Nanobody substitutions against a bacterial plasmid stabilization system protein

The target is a bacterial plasmid stabilization system protein: MTTYRLSDAAQSDIIEILGWTHATFGAAARKRYEKLLATALRDVAVDPLRAGTNIRAELGEDVRSYHLRYSRERAKSETGLVKNPRHLLLYRALRPGLVGVGRVLHDSMEIERHLPDDYGDITF

The starting nanobody, numbered sequentially rather than by an antibody scheme: EVQLLESGGGLVQAGDSLRLSCAASGRTSSIYSMGWFRQAPGKEREFVAAINLFLGSTYYADSVKGRFTISRDNAKNTVYLQMNSLKPEDTAIYYCAAARQLLLGLGLGEKDFDYWGQGTQVTVSS

Modelled complex:
């Protein structure tokens, strides 16, 4: 079974993104973006090497990024889809069946300045 | 450590309403989501409802949509499950659960929750 875990930083990122979306565009927009995020997280957990991912060796061993735009169609709901998502996931495959999500960042950010200390992995 | 204490269970008739409460204590700052599961005799424990404590988003199993409402009281570290139009098939032990991960509604199951209460019995007679 494949799954994901969010670092503390990624959890804060999501809360900030969805809070801002709600305040700026209202509850319906927040719900659409929330579904997009949930879909993208599942997509990278199921296939960490899927189309739309990029190797980010400059950011660390096994680090990859995935832009939310690649999950748009799978995240469509009765209220529509997010037309122009602006965020990416920064993640690693921590081990077979587990993806650690380190950050959720705006695609205009200097990613190297926002690297997490961990990717949500809990010692076993 | 987090402790969860359920209350509000009981015996009611079909069509009645009942409100369950779950009070969280201990290291509650580490909790991002809370929810309710239920288990009827001889069946697997099933998801009922969940709420995201930071965003206020709510999620429901299809079997209870429109009848049950989950809500929170920030001042009391408490979540509630308002159960309306109760049916005999709602009879179960209801468990409060809490998660250290932000839950976004996809694939909610027992594995997503870290802390569990001891359960409170709800019995709905015809």
């Amino acid at each position: 079974m494949t799954t994901y875990r969010l670092s503390d930083a990624a959890q804060s990122d999501i809360i900030e993104i969805l809070g801002w979306t709600h305040a700026t565009f209202g509850a319906a927009a927040r719900k659409r973006y929330e579904k997009l995020l949930a879909t993208a997280l599942r997509d990278v957990a199921v296939d960490p090497l899927r189309a739309g991912t990029n190797i980010r060796a400059e950011l660390g061993e096994d680090v990859r990024s995935y832009h939310l735009r690649y999950s748009r169609e799978r995240a469509k709901s009765e209220t529509g889809l997010v037309k122009n998502p602006r965020h990416l996931l920064l993640y690693r495959a921590l081990r077979p069946g587990l993806v650690g999500v380190g950050r959720v960042l705006h695609d205009s950010m200097e990613i190297e300045r926002h690297l997490p200390d961990d990717y949500g992995d809990i010692t076993f | 450590e987090v402790q969860l204490l359920e209350s509000g269970g009981g015996l009611v008739q079909a069509g009645d309403s009942l409100r369950l409460s779950c009070a969280a204590s201990g290291r509650t700052s580490s909790i991002y989501s809370m929810g309710w599961f239920r288990q009827a005799p001889g069946k697997e424990r099933e998801f009922v409802a969940a709420i995201n404590l930071f965003l206020g988003s709510t999620y429901y199993a299809d079997s209870v949509k429109g009848r049950f409402t989950i809500s929170r009281d920030n001042a009391k570290n408490t979540v509630y499950l308002q159960m309306n139009s109760l049916k005999p098939e709602d009879t179960a032990i209801y468990y409060c659960a809490a998660a250290r991960q932000l839950l976004l509604g996809l694939g909610l199951g027992e594995k997503d929750f870290d802390y569990w209460g001891q359960g409170t019995q709800v019995t709905v007679s015809s």

All structures and binding changes here are computational predictions, not experimental observations.

1. Candidate I31L is predicted to preserve affinity. Neither isoleucine nor leucine at this CDR1 position keeps in contact with the target, which probably explains the indifference. The starting design stays.

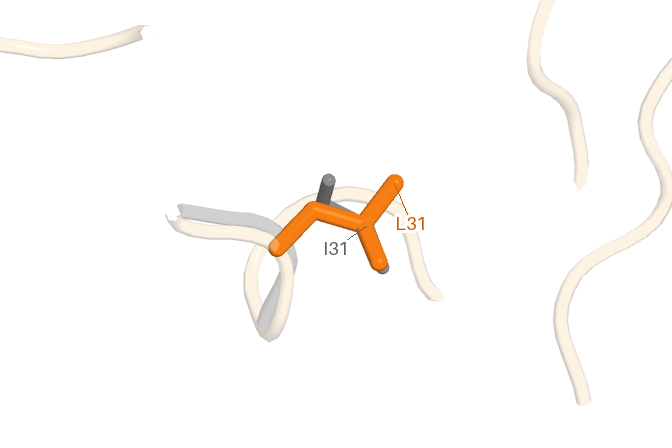
I31L, with the old side chain gray and the new one orange; target residues, blue in other close-ups, are too distant to appear. Each close-up shows one of several predicted models, with close polar atoms joined by dashes; a bond that most other predictions lack is treated as absent in the text.

2. For A99S, predicted affinity is improved. This CDR3 position makes no lasting contact with the target before or after gaining a hydroxyl, so the contacts offer no explanation. Ser99 is carried forward.

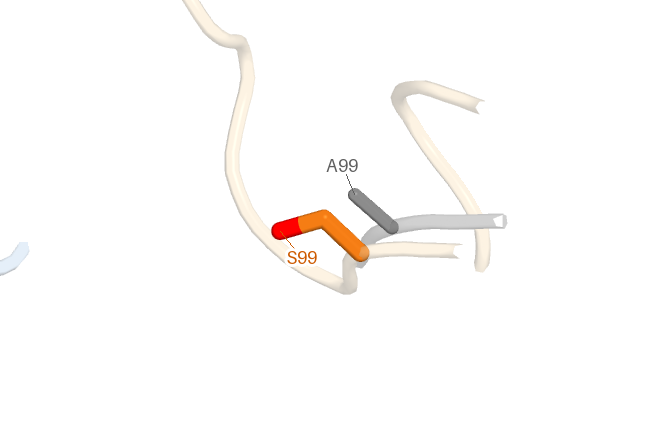
A99S, with no target residue near enough to draw.

3. Modelled affinity following I31L and N52L turns out higher. Binder position 31 remains off the interface. In CDR2, Asn52 grazes target Glu34, while Leu52 has no stable partner. Since I31L alone is neutral, N52L is the likelier contributor, though no new contact accounts for it. Both substitutions are kept.

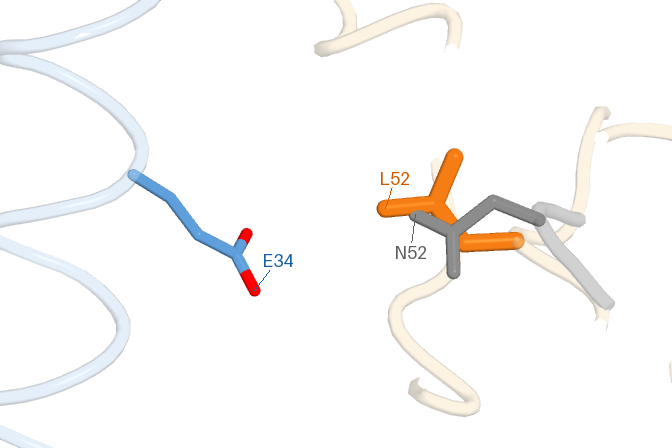
N52L beside target Glu34.

4. The candidate with L102F and D114E, both in CDR3, is predicted to lower affinity sharply. Phe102 keeps leucine's backbone hydrogen bond to target Gln11 and its packing against Gln11 and Ile15, but loses Ile14. Asp114's salt bridge to target Arg5 fades to a glancing contact with the longer glutamate. Either loss could matter, and neither substitution is kept.

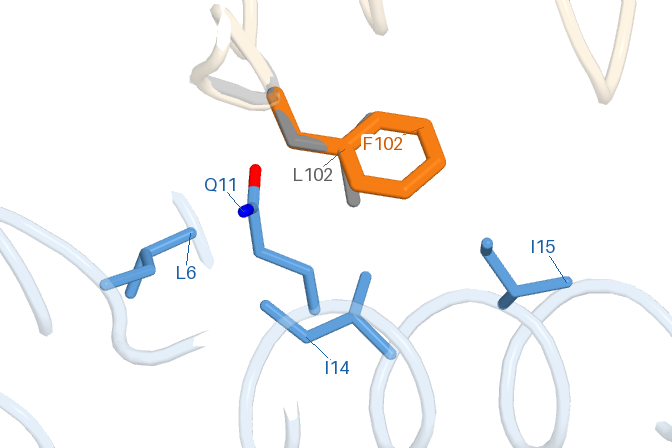
L102F with target Leu6, Gln11, Ile14 and Ile15.

5. With S57D and L106K, expected affinity is compromised. In CDR2, Ser57 hydrogen-bonds to target Arg30 and Glu34, whereas Asp57 only brushes Tyr4. CDR3 position 106 trades packing against target Ala38 and Arg42 for a salt bridge to Asp8. The nanobody shifts, taking its Leu102 off target Ile15 and its Leu104 off Leu37. The new charge pair apparently cannot repay these losses, and the candidate is dropped.

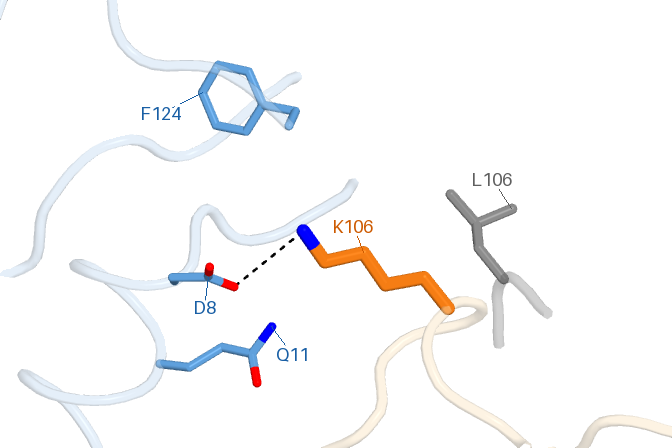
L106K with target Asp8, Gln11 and Phe124, the old binder overlaid on the new pose.

6. Computed affinity after F54I and S57Y is essentially unchanged. In CDR2, Ile54 rests against target Ile15 as phenylalanine does. Tyr57 replaces serine's hydrogen bonds with packing against target His22 and Arg30, and binder Tyr59 gains packing against Glu34. The added surface may offset the lost bonds. The best design so far remains candidate 3.

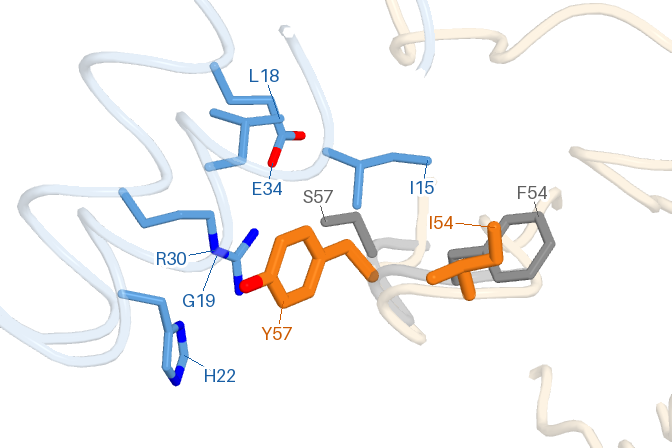
S57Y and F54I with target residues including Ile15, His22, Arg30 and Glu34.

7. Combining Y32L, L102M and L106V is predicted to lower affinity. In CDR1, Tyr32 covers target Gln11 and Ile15, but Leu32 reaches only Gln11. The shorter Val106 loses target Ala38 and Arg42, while Met102 retains leucine's partners. Reduced reach at 32 or 106 is a plausible cause, although neither is isolated. None is kept.

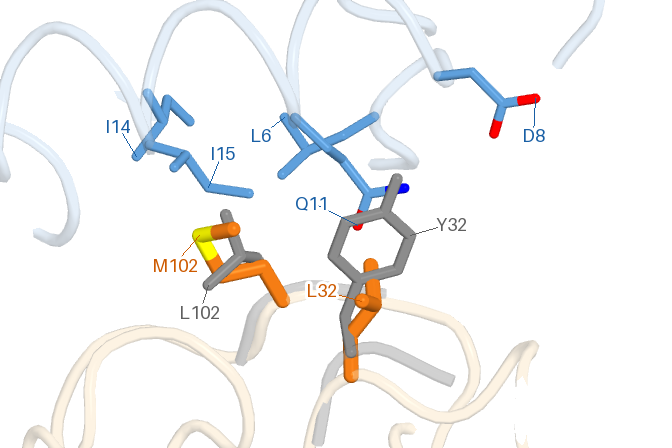
L102M and Y32L with target Leu6, Asp8, Gln11, Ile14 and Ile15.

8. For F54Y, L55F and L102F together, modelled affinity is compromised. Tyr54 stays against target Ile15. Its CDR2 neighbour Phe55 adds target Gly19 and Arg30 to leucine's Ile15 and Leu18. Phe102 keeps its backbone bond but exchanges packing against target Gln11 for Leu18. The rings may fit this helical surface less comfortably despite their wider reach. All are discarded.

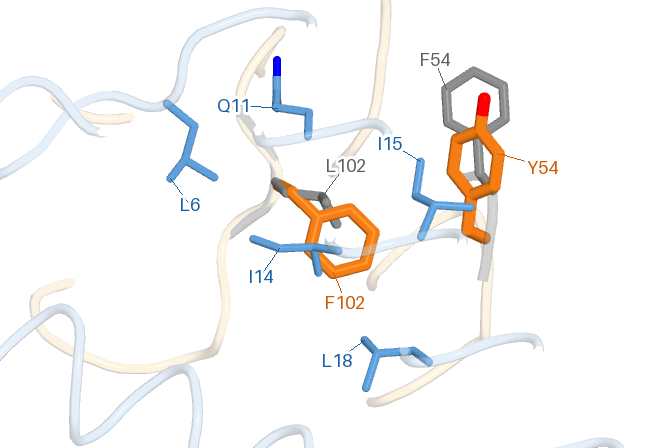
L102F and F54Y with target Leu6, Gln11, Ile14, Ile15 and Leu18.

9. Predicted affinity following F54K, L55I and K111E comes out higher. Lys54 still lies against target Ile15, presumably through its hydrocarbon stem, and Ile55 retains Ile15 and Leu18. CDR3 position 111 has no persistent contact with either charge. Elsewhere, binder Thr58 gains a backbone hydrogen bond to target Lys31, which may help. No single substitution can take the credit, and all three enter the best design so far.

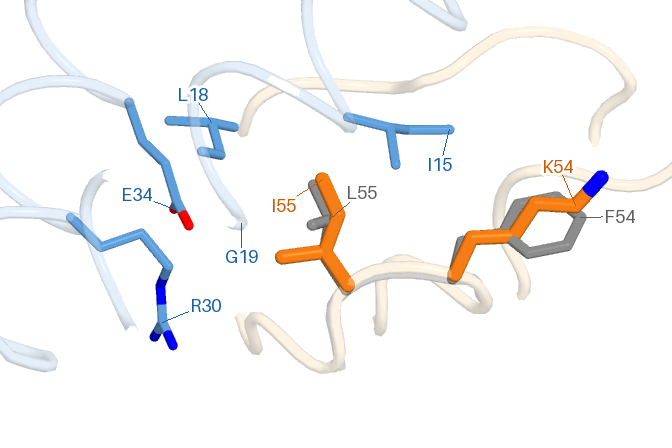
L55I and F54K with target Ile15, Leu18, Gly19, Arg30 and Glu34.

10. The CDR3 pair Q101N and F113Y is computed to weaken binding greatly. Gln101 lies along target Arg5 and Leu6 and hydrogen-bonds to the Leu6 backbone. The shorter Asn101 keeps that bond and adds one to the target's Tyr4 backbone, but stops packing against Leu6. Position 113 stays out of contact. Binder Leu102 gains a backbone bond to target Tyr4, while Thr58 loses its bond to Lys31. The new bonds seem a poor exchange, and the pair is dropped.

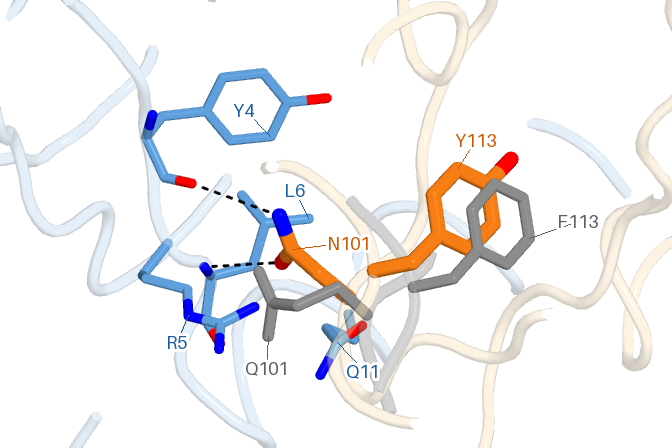
Q101N and F113Y with target Tyr4, Arg5, Leu6 and Gln11.

11. With L106F, expected affinity is about the same. The ring keeps leucine's contact with target Ala38 and also reaches Arg42, while binder Thr58 loses its bond to Lys31. These changes may cancel or simply be minor. Leu106 stays.

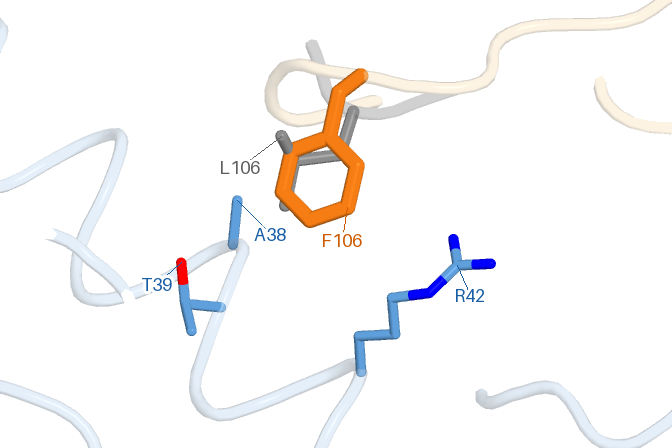
L106F with target Ala38, Thr39 and Arg42.

12. Modelled affinity after Y32K, K54F and L102M turns out lower. Lys32 holds target Gln11 but loses Ile15, just as Leu32 does. Phe54 and Met102 preserve the existing contacts, and binder Thr58's bond disappears. Losing the tyrosine ring is a reasonable suspect, but candidate 7 also shares L102M, so the two cannot be separated. Nothing is carried forward.

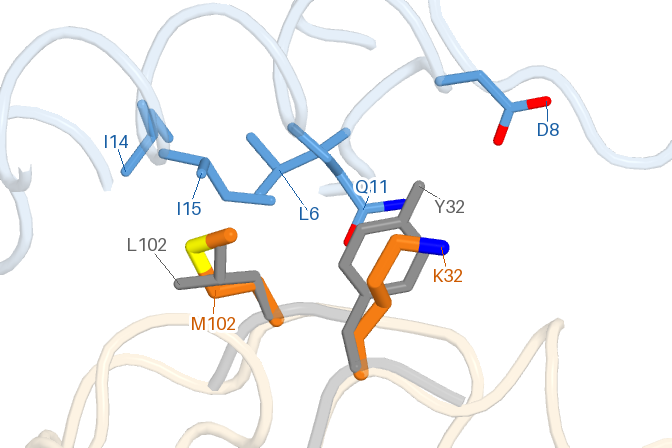
L102M and Y32K with target Leu6, Asp8, Gln11, Ile14 and Ile15.

13. The candidate carrying K54R and L104Y is predicted to bind far more weakly. Arg54 maintains lysine's charge and its contact with target Ile15. In CDR3, Leu104 sits against target Leu37 and Ala38, whereas Tyr104 leaves Leu37 and spans Ile14, Ala38 and Leu41. Binder Gln101 also loses its packing against Leu6, suggesting that the bulky ring may displace the loop. Both substitutions are rejected.

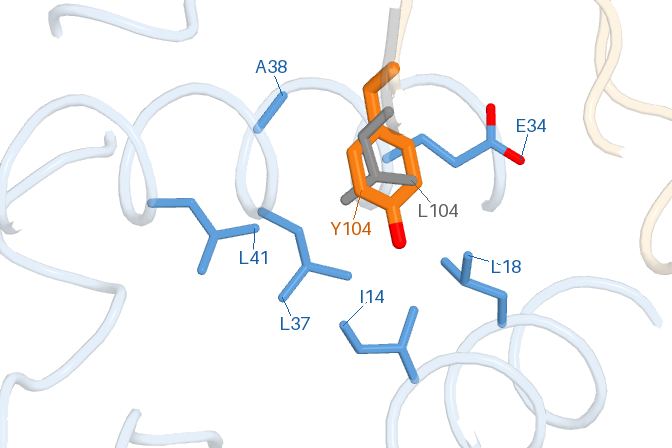
L104Y with target residues including Ile14, Leu37, Ala38 and Leu41.

14. For L52N and I55L, which restore two starting residues, computed affinity is reduced. Position 52 has no regular partner either way, and Leu55 meets target Ile15 and Leu18 as isoleucine does. Binder Thr58's bond is lost, but that also happens in the neutral candidate 11, so the contacts explain little. Leu52 and Ile55 stay.

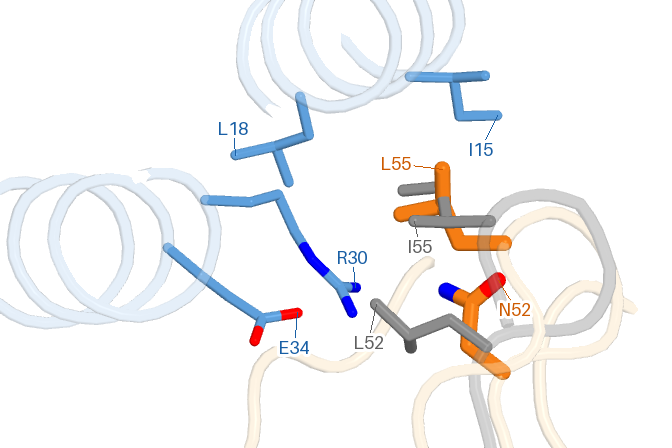
I55L and L52N with target Ile15, Leu18, Arg30 and Glu34.

15. Predicted affinity following K54V, S57Q and Q101Y is much lower. The replaced residues engage target Ile15, the Arg30 and Glu34 pair, and the strand at Arg5 and Leu6, respectively. The altered nanobody cannot be placed reliably on the target, so its contacts are unknown and no individual cause can be assigned. It is set aside.

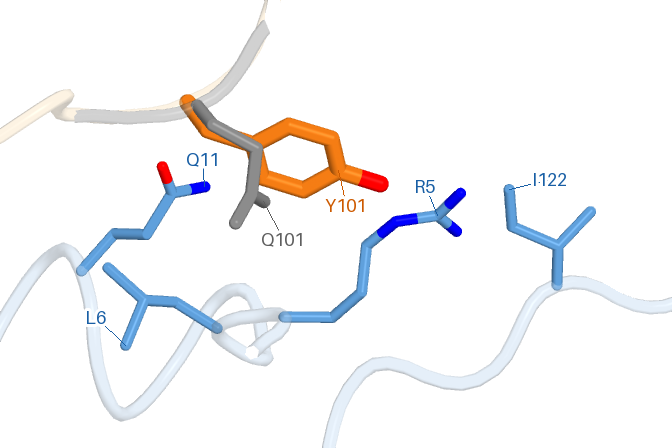
Q101Y with target Arg5, Leu6, Gln11 and Ile122.

16. Candidate Q101A is modelled as affinity-lowering. Alanine gives up glutamine's packing against target Arg5 and Leu6 and its bond to the Leu6 backbone, merely skimming Gln11. This single substitution suggests that glutamine's length and amide help hold the target strand. Gln101 is retained.

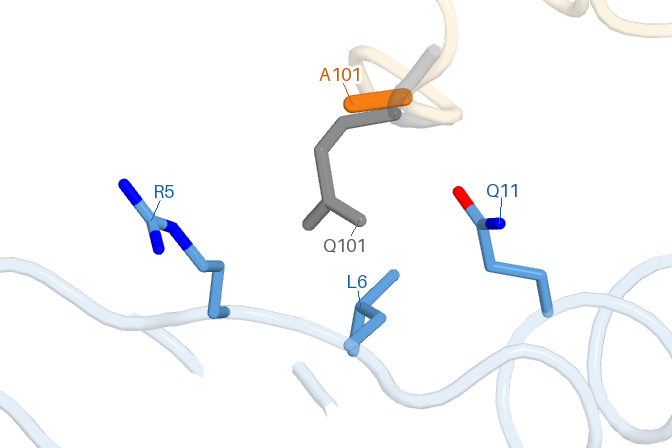
Q101A with target Arg5, Leu6 and Gln11.

17. With L102S, predicted affinity is compromised. Serine keeps the backbone bond to target Gln11 and adds a side-chain bond to it, but forfeits leucine's packing against Gln11, Ile14 and Ile15. Binder Thr58's bond also goes. A small polar group apparently cannot replace nonpolar cover over the isoleucines, so Leu102 stays.

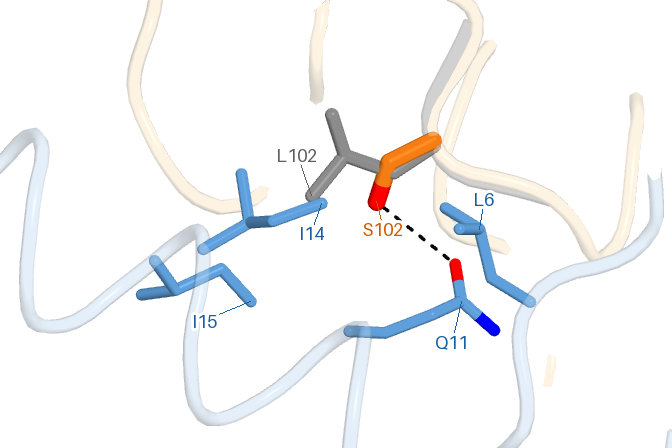
L102S with target Leu6, Gln11, Ile14 and Ile15.

18. Expected affinity after Y32R, T58E and L104I turns out lower. Arg32 only grazes tyrosine's partners, target Gln11 and Ile15, and Glu58 in CDR2 loses the backbone bond to Lys31. Ile104 keeps target Ala38, swaps Leu37 for Glu34 and makes a backbone bond to Tyr4. Binder Leu106 moves from target Ala38 to Tyr4. Eroded hydrophobic packing may be responsible, and none of these substitutions is kept.

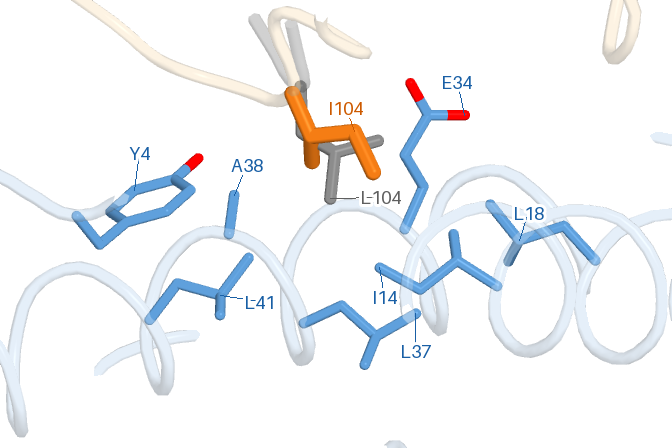
L104I with target residues including Tyr4, Glu34, Leu37 and Ala38.

The best design overall is candidate 9, which carries I31L, N52L, F54K, L55I, A99S and K111E. Its interface is modelled with confidence, and it is predicted to bind far better than the starting nanobody.

Its sequence is: EVQLLESGGGLVQAGDSLRLSCAASGRTSSLYSMGWFRQAPGKEREFVAAILLKIGSTYYADSVKGRFTISRDNAKNTVYLQMNSLKPEDTAIYYCAASRQLLLGLGLGEEDFDYWGQGTQVTVSS

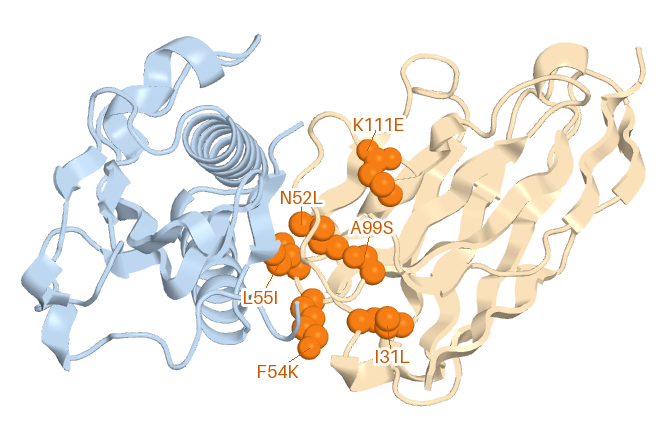
The whole final complex, with the target pale blue, the binder pale orange and side chains that differ from the start as orange spheres.

Against this target, the predictions favor medium-sized aliphatic side chains on the helices: binder Leu102 on target Ile14 and Ile15, Ile55 on Ile15 and Leu18, and Leu104 on Leu37 and Ala38. Binder position 106 accepts leucine or phenylalanine, while Tyr32 and Lys54 complete the cover over target Ile15. Among polar contacts, they favor binder Gln101 against the target strand, with Ser57 bonding to target Arg30 and Glu34 and Tyr59 to Glu34, although tyrosine at 57 is tolerated alongside F54I. Binder Ser99, and probably Leu52, help without a direct contact.

The predictions argue against trimming binder Gln101 to alanine or Leu102 to serine. Less certainly, because the evidence comes from combined substitutions, they disfavor aromatic rings at 102 or 104, replacing Tyr32, and charges at 57 or 106. A new hydrogen bond or salt bridge does not improve predicted binding in any candidate that gives up hydrophobic packing on target Leu6, Ile15 or Leu37.